The target is an arthropod eIF-4F 25 kDa subunit, better known as eIF4E, which recognizes the mRNA cap. The site spans a sheet bearing basic and hydrophobic side chains, together with the surrounding loops.

Target sequence: MSRQENRLQHAYSFWHSSRASGKPTPAQPYDQQLQQITSFETVEGFWRAYSHMIRPSDLQGHYDIHLFKSGIKPMWEDEANSSGGKWIVRLRKGLASRCWENLILAILGEQFMVNDEICGAVVSVRYQEDIISVWNRTASDSTATTRIRDTLKRVLNLPPNTIIEYKVHADSLRYSGANSFQTYKSNDVFVR

Starting minibinder, 63 residues: MKFDEDELIDYYEDPEPARMVLQQRLGLTYAEAMNVVAELEAEYDRTGKLLTVKEIIERVRAA

In silico complex, binder last:
């Protein structure tokens, strides 16, 4: 068997989850709501996986797609995520498929230039909006989080007034306090 | 993870904190917790209001 495929810098895995309204079905039992879809470590492997995935704009309900470095679960409990945080971009309907694709290609192509700080990314389909987030390992690393923000703005080609917000995972539940805002003295964080 | 009961959980943005609270405080399985999160998300779609940790716990205990 020949392995002449173009290797990525890291191996990655796609995951998905959904919370369809209502009750479990034989096709969607409760204990299978978060599922790893596949893993890949080559450009060709990525396209084989991605070409079979439903685009965010074609999903309904509360649906999340995750792309994380292999070995990192897309959950706060994972050691890689426990001291981390995420940049969050809220998008009007119609933008998520393009933005998601641009984001994941930038991650796979190592365009963020933050060493090992990228853990993964999530696109979240919701009722009135879609949400894209990028998770990084060290929320307190302002150099890394600033560089991620700046790269994200460039890569997503967002409308000029798009709000981009950083949340420390541990502080998201206590945002009504001051901690998330104080963790980020970024000029780009506007919480309305 | 420890949660102050008066804190809001933004389960609309990220279901994980609410799932963790439900499993840690109420002993729910992963699937049971995610079903509750689905109900919270559906209610948020109608009301635009997030619940506190205390309200989530009380809601589940009352059901």
């Amino acid at each position: 068997m020949s392995r002449q495929e173009n290797r990525l810098q890291h191996a990655y895995s796609f995951w998905h989850s959904s919370r369809a309204s209502g009750k479990p079905t034989p096709a969607q039992p409760y204990d299978q709501q978060l599922q790893q879809i596949t893993s890949f470590e080559t450009v060709e492997g990525f396209w084989r996986a991605y070409s079979h995935m439903i685009r965010p704009s074609d999903l309904q309900g509360h649906y999340d797609i995750h792309l994380f470095k292999s070995g990192i679960k897309p959950m706060w409990e994972d050691e890689a995520n426990s001291s981390g945080g995420k940049w969050i971009v809220r998008l009007r309907k119609g933008l998520a498929s393009r933005c998601w694709e641009n984001l994941i290609l930038a991650i796979l192509g190592e365009q963020f230039m933050v060493n090992d700080e990228i853990c993964g990314a999530v696109v979240s389909v919701r009722y009135q909006e879609d949400i894209i987030s990028v998770w990084n390992r060290t929320a307190s690393d302002s150099t890394a989080t600033t560089r991620i923000r700046d790269t994200l703005k460039r890569v997503l080609n967002l409308p000029p007034n798009t709000i981009i917000e950083y949340k420390v995972h541990a502080d998201s539940l206590r945002y009504s306090g001051a901690n998330s805002f104080q963790t980020y003295k970024s000029n780009d964080v506007f919480v309305r | 993870m420890k949660f102050d009961e008066d804190e809001l959980i933004d389960y609309y943005e990220d279901p994980e904190p609410a799932r963790m609270v439900l499993q840690q405080r109420l002993g729910l399985t992963y699937a049971e917790a995610m079903n509750v999160v689905a109900e919270l998300e559906a209610e948020y779609d109608r009301t635009g209001k997030l619940l506190t940790v205390k309200e989530i716990i009380e809601r589940v205990r009352a059901a």

All structures and binding effects here are computational estimates that only experiments could confirm. Each step mutates the binder and is compared with the baseline, the best design so far.

## Step 1

What does E41A do in the binder's second helix?

Prediction: It ranks worse. E41 forms a salt bridge with target R19 and rests against target H62. Alanine hardly reaches either, which probably explains the loss.

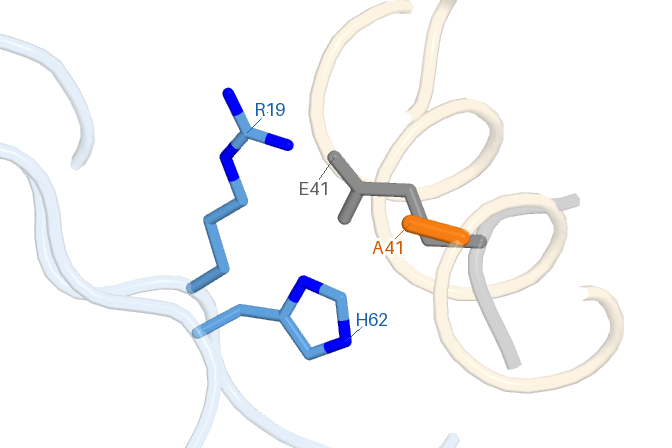
E41A beside target R19 and H62, with the old side chain gray, the new one orange and target residues blue. Only one of the repeated predictions is pictured each time, with dashes for its possible hydrogen bonds; the text counts only contacts that most of the models share.

## Step 2

How does Y12D+E13K fare in the binder's N-terminal loop?

Prediction: Predicted affinity falls. D12 loses tyrosine's packing against target H62 and puts an acid near target E129. K13 trades salt bridges with target K86 and K167 for one with E165, and sits near basic R90 and K167. Repulsion at either position could contribute.

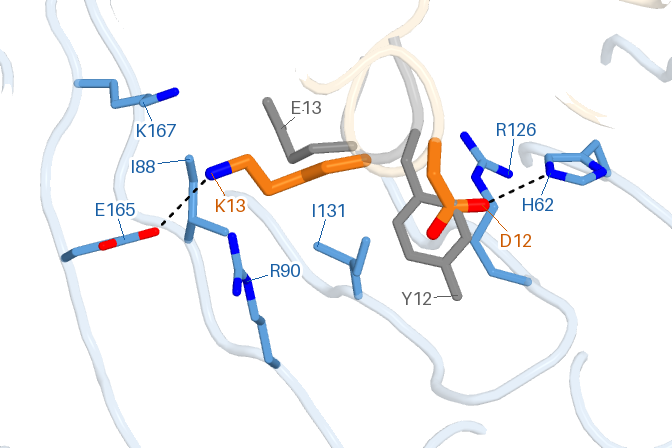
Y12D+E13K with target H62, R90, R126, E165 and K167.

## Step 3

What happens when E7S+A38F changes both the loop and the second helix?

Prediction: The pair is predicted to be deleterious. S7 gives up a salt bridge with target R174, while the bulkier F38 touches target A20 as well as R19. The binder shifts, and neither mutation can be blamed alone.

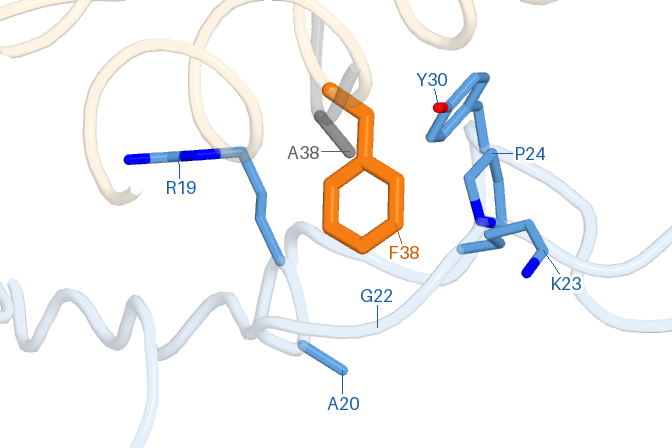
A38F near target R19 and A20.

## Step 4

Does E13D, which shortens a loop acid, matter?

Prediction: A weaker binder is expected. D13 pairs with target R90 and K167, but loses the bridge to target K86, the packing against I88 and the backbone hydrogen bond to R126. Reach appears to matter along with charge.

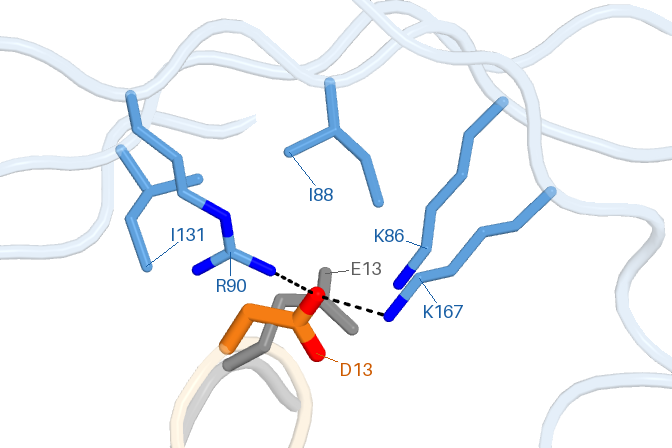
E13D among target K86, I88, R90, I131 and K167.

## Step 5

What follows from Y12M+M34H?

Prediction: A large predicted loss. In the baseline, loop residue Y12 lies against target H62, R126 and E129, and M34 in the second helix meets target R19. The variant cannot be placed reliably, so its contacts offer no explanation.

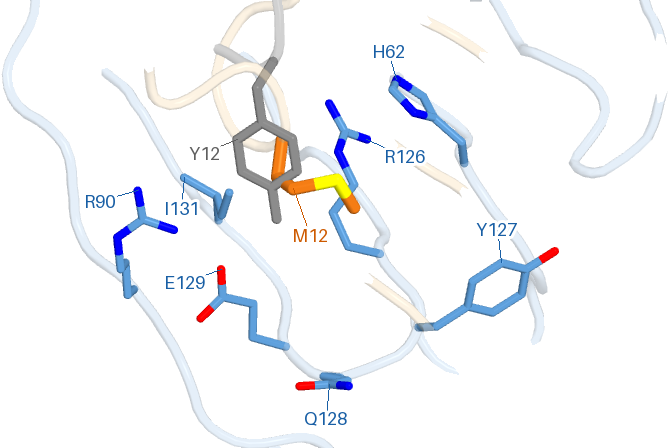
Y12M with target H62, R126 and E129.

## Step 6

What does trimming a loop acid with E7A do?

Prediction: It ranks better and becomes the baseline. The salt bridge with target R174 goes, and alanine only grazes that loop. However, binder D4 gains a backbone hydrogen bond with target L173 and packing against R174, and binder V21 meets target L173. The smaller side chain may let the two loops settle together.

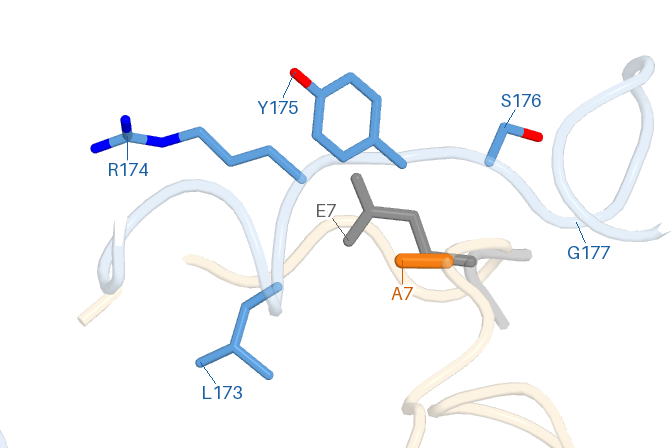
E7A beside target L173, R174 and Y175.

## Step 7

How does E5D+E16N compare?

Prediction: Predicted affinity rises, and both mutations are kept. Loop position 5 has no lasting target contact before or after. In the first helix, E16 sits near the like charge of target E77, whereas neutral N16 rests on target W76, to which binder D14 gains a hydrogen bond. Relief of repulsion is plausible, though E16N is not tested alone.

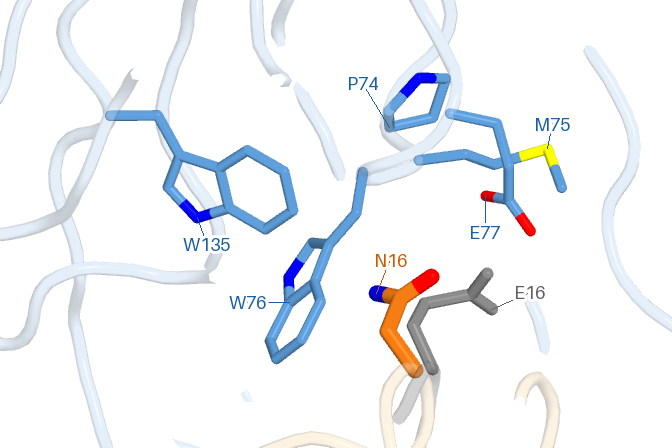
E16N near target M75, W76 and E77.

## Step 8

What if A31N+A38E makes the second helix more polar?

Prediction: It ranks far worse. N31 only brushes target D31, Q32 and Q33, and E38 touches target R19 without forming a salt bridge. The cost may lie elsewhere, as binder D4 and D14 lose their hydrogen bonds to target L173 and W76, respectively.

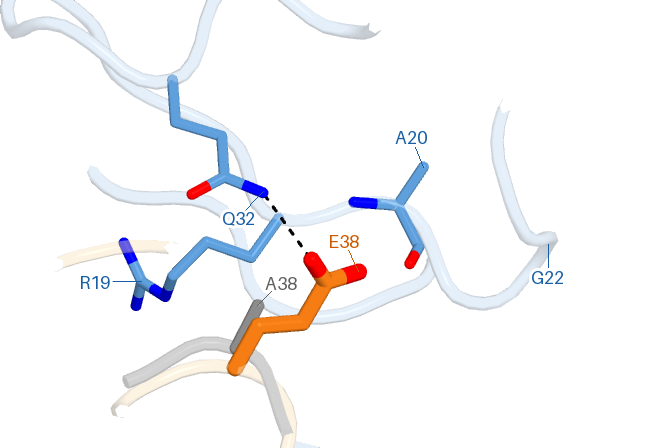
A38E with target R19, A20 and Q32.

## Step 9

Does N16F+M20L in the first helix change anything?

Prediction: It is predicted to be neutral, so the baseline stays. F16 leaves target W76 for L34 and M75, while L20 gives up most of methionine's contact with target W76 and E77. Gains and losses may cancel.

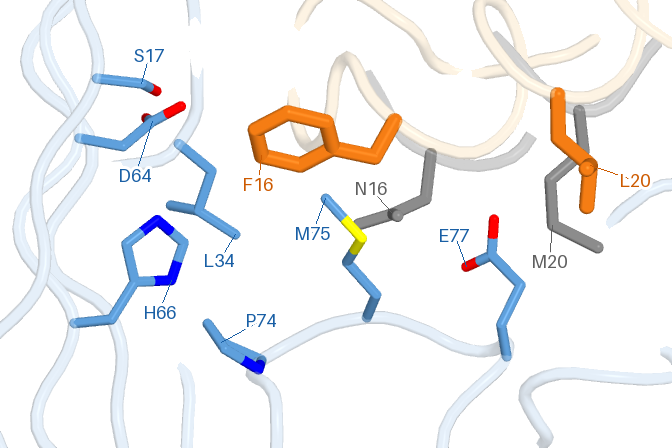
N16F+M20L near target L34, M75 and E77.

## Step 10

What comes of P15F+E41K, one mutation in each of the first two helices?

Prediction: A much weaker binder is expected, with no reliable placement. Lysine puts a positive charge where E41 pairs with target R19, and phenylalanine adds bulk where P15 skims target R19, D64 and R126. Repulsion and crowding are both possible.

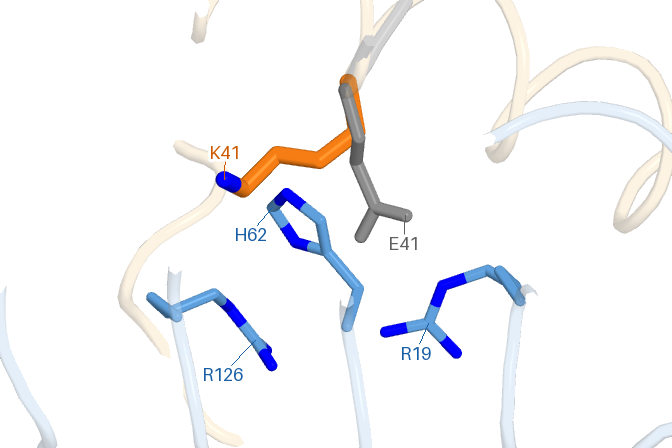
E41K laid onto the earlier design's pose, with target R19, H62 and R126.

## Step 11

What if D10N+E13Q turns two loop acids into amides?

Prediction: Predicted affinity falls sharply. The salt bridges from D10 to target R90 and K167 vanish, as do those from E13 to target K86 and K167. Q13 still lies against target I88 and I131, suggesting that similar shape cannot replace charge.

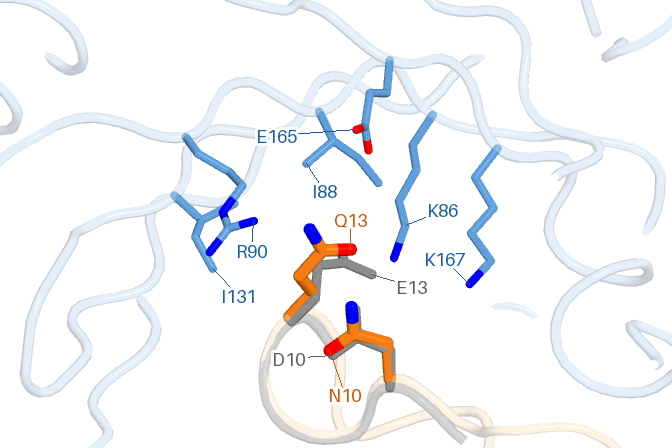
D10N+E13Q among target K86, I88, R90, I131 and K167.

## Step 12

How does E13K behave on its own?

Prediction: It is predicted to be strongly deleterious, and no dependable binding mode emerges. Lysine cannot replace glutamate's bridges to target K86 and K167, and this basic patch probably repels it.

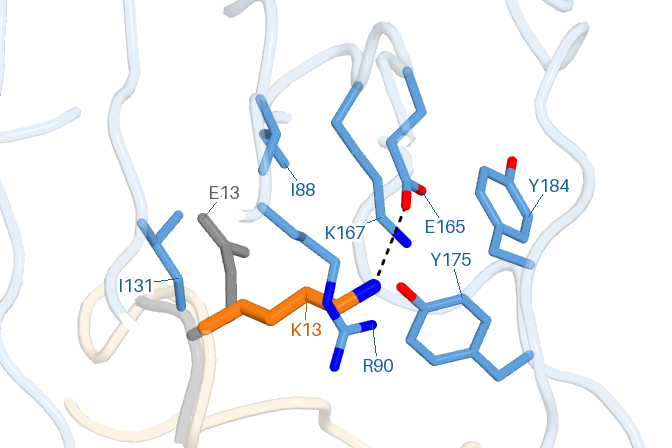
E13K with target I88, R90, E165 and K167.

## Step 13

Where does E13V+R19D land?

Prediction: It ranks far worse. V13 keeps the packing against target I88 and I131 and the backbone bond to R126, but forms no salt bridges. In the first helix, replacing binder R19 removes its bridge to target E77. Lost charge pairing at either position could be responsible.

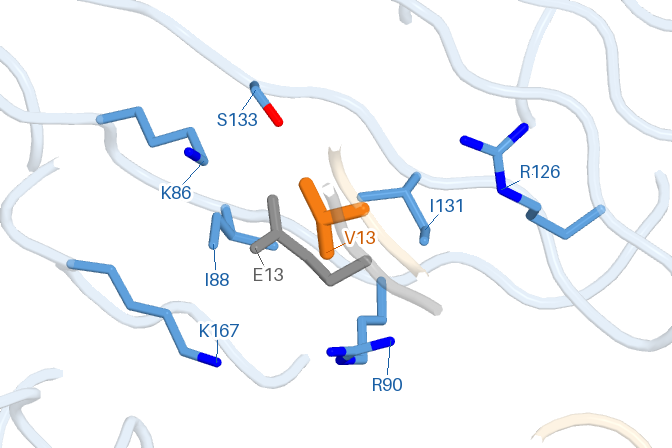
E13V among target K86, I88, R126, I131 and K167.

## Step 14

What is the effect of I9V+P17L, in the loop and first helix?

Prediction: A predicted gain, and both mutations join the baseline. V9 packs against target L173, which I9 only grazes. L17 trades proline's contact with target W76 for S172 while keeping L173, and binder V21 regains contact with that leucine. A snugger hydrophobic cluster is the likely reason, with credit going to the pair.

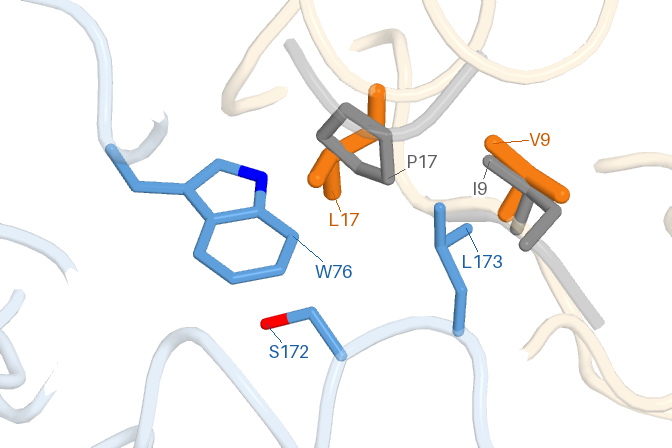
I9V+P17L beside target W76, S172 and L173.

## Step 15

What does D6W bring to the loop?

Prediction: Predicted affinity drops steeply. D6 rests on target Y175, whereas tryptophan lies against target K167, D171 and S172. The binder shifts, its M1 leaving target W76 and its F3 and D4 losing contacts with target L173. The new packing seems to displace a more useful arrangement.

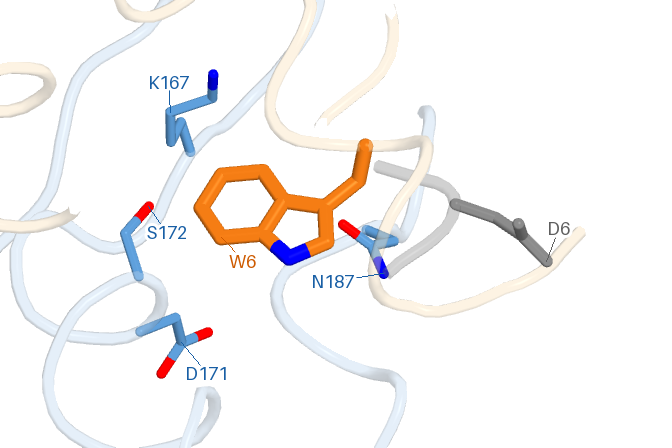
D6W, with the old binder laid onto the new pose, near target K167, D171 and S172.

## Step 16

What if A7E+V9I restores two starting residues?

Prediction: A large predicted loss. A7 and V9 both touch target L173, but neither replacement keeps a lasting contact. The binder moves, and its D4 loses the backbone bond to target L173. With binder L17 present, this loop may have little room for larger side chains.

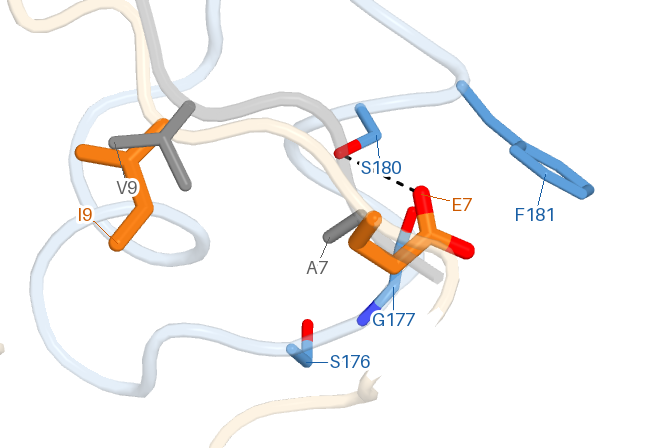
A7E+V9I, with the old binder laid onto the new pose, near target S176, G177, S180 and F181.

## Step 17

How do the helices respond to M20F+A38K?

Prediction: The variant is expected to bind much more weakly. F20 keeps contact with target W76 but loses E77, and K38 brings a positive charge against target R19. The pose changes, and binder D4 loses its hydrogen bonds to target L173 and Y175. Either mutation might drive this.

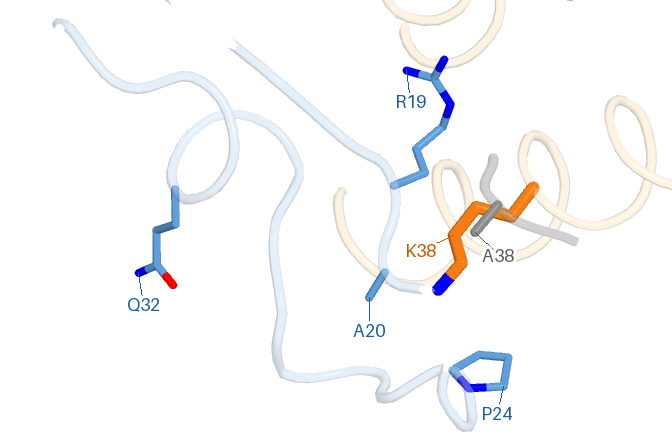
A38K near target R19 and A20.

## Step 18

What does an aromatic ring do in E13Y?

Prediction: It ranks far worse. Tyrosine touches target I88, R90, I131 and K167, but gives up the salt bridge to target K86 and the backbone bond to R126. Binder D4 also loses its hydrogen bonds. Broader packing apparently cannot compensate.

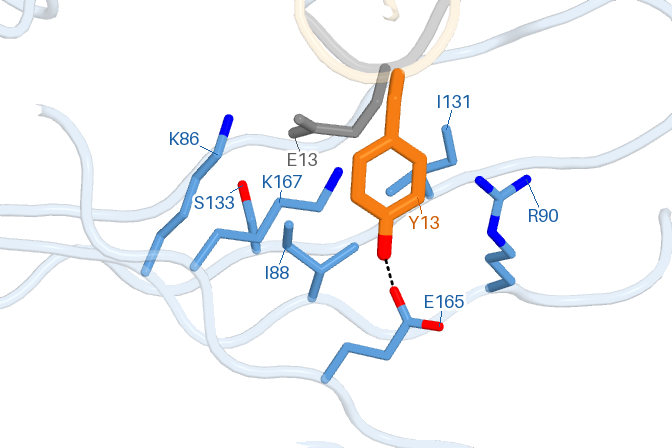
E13Y among target K86, I88, R90, I131 and K167.

## What the predictions favor

The best design carries E5D+E7A+I9V+E16N+P17L. It ranks far better than the start, with a confidently predicted interface.

Final sequence: MKFDDDALVDYYEDPNLARMVLQQRLGLTYAEAMNVVAELEAEYDRTGKLLTVKEIIERVRAA

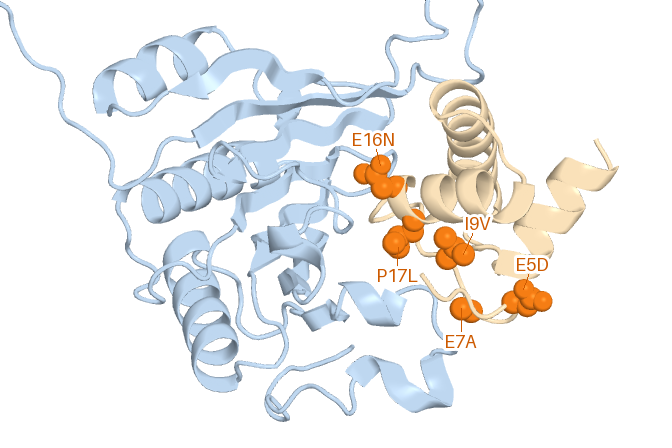
The final complex, with the target pale blue, the binder pale orange and side chains that differ from the start as orange spheres.

The predictions favor an acidic binder loop facing target K86, R90 and K167. Glutamate at position 13 has the clearest support, since aspartate, lysine and tyrosine each rank worse alone. Binder D10 and D14 add salt bridges, while Y12 lies against target H62 and R126. Elsewhere, binder E41 pairs with target R19, and binder R19 with target E77.

Around target L173, they favor compact nonpolar packing from binder A7, V9, L17 and V21, alongside the backbone bond from D4. Near target W76 and E77, a neutral residue at binder position 16 and methionine at 20 appear suitable, though that evidence comes from paired mutations.

The predictions disfavor removing the acids at binder positions 13 and 41, and placing tryptophan at 6. Enlarging binder A38 also looks risky, although it is only tried alongside other mutations.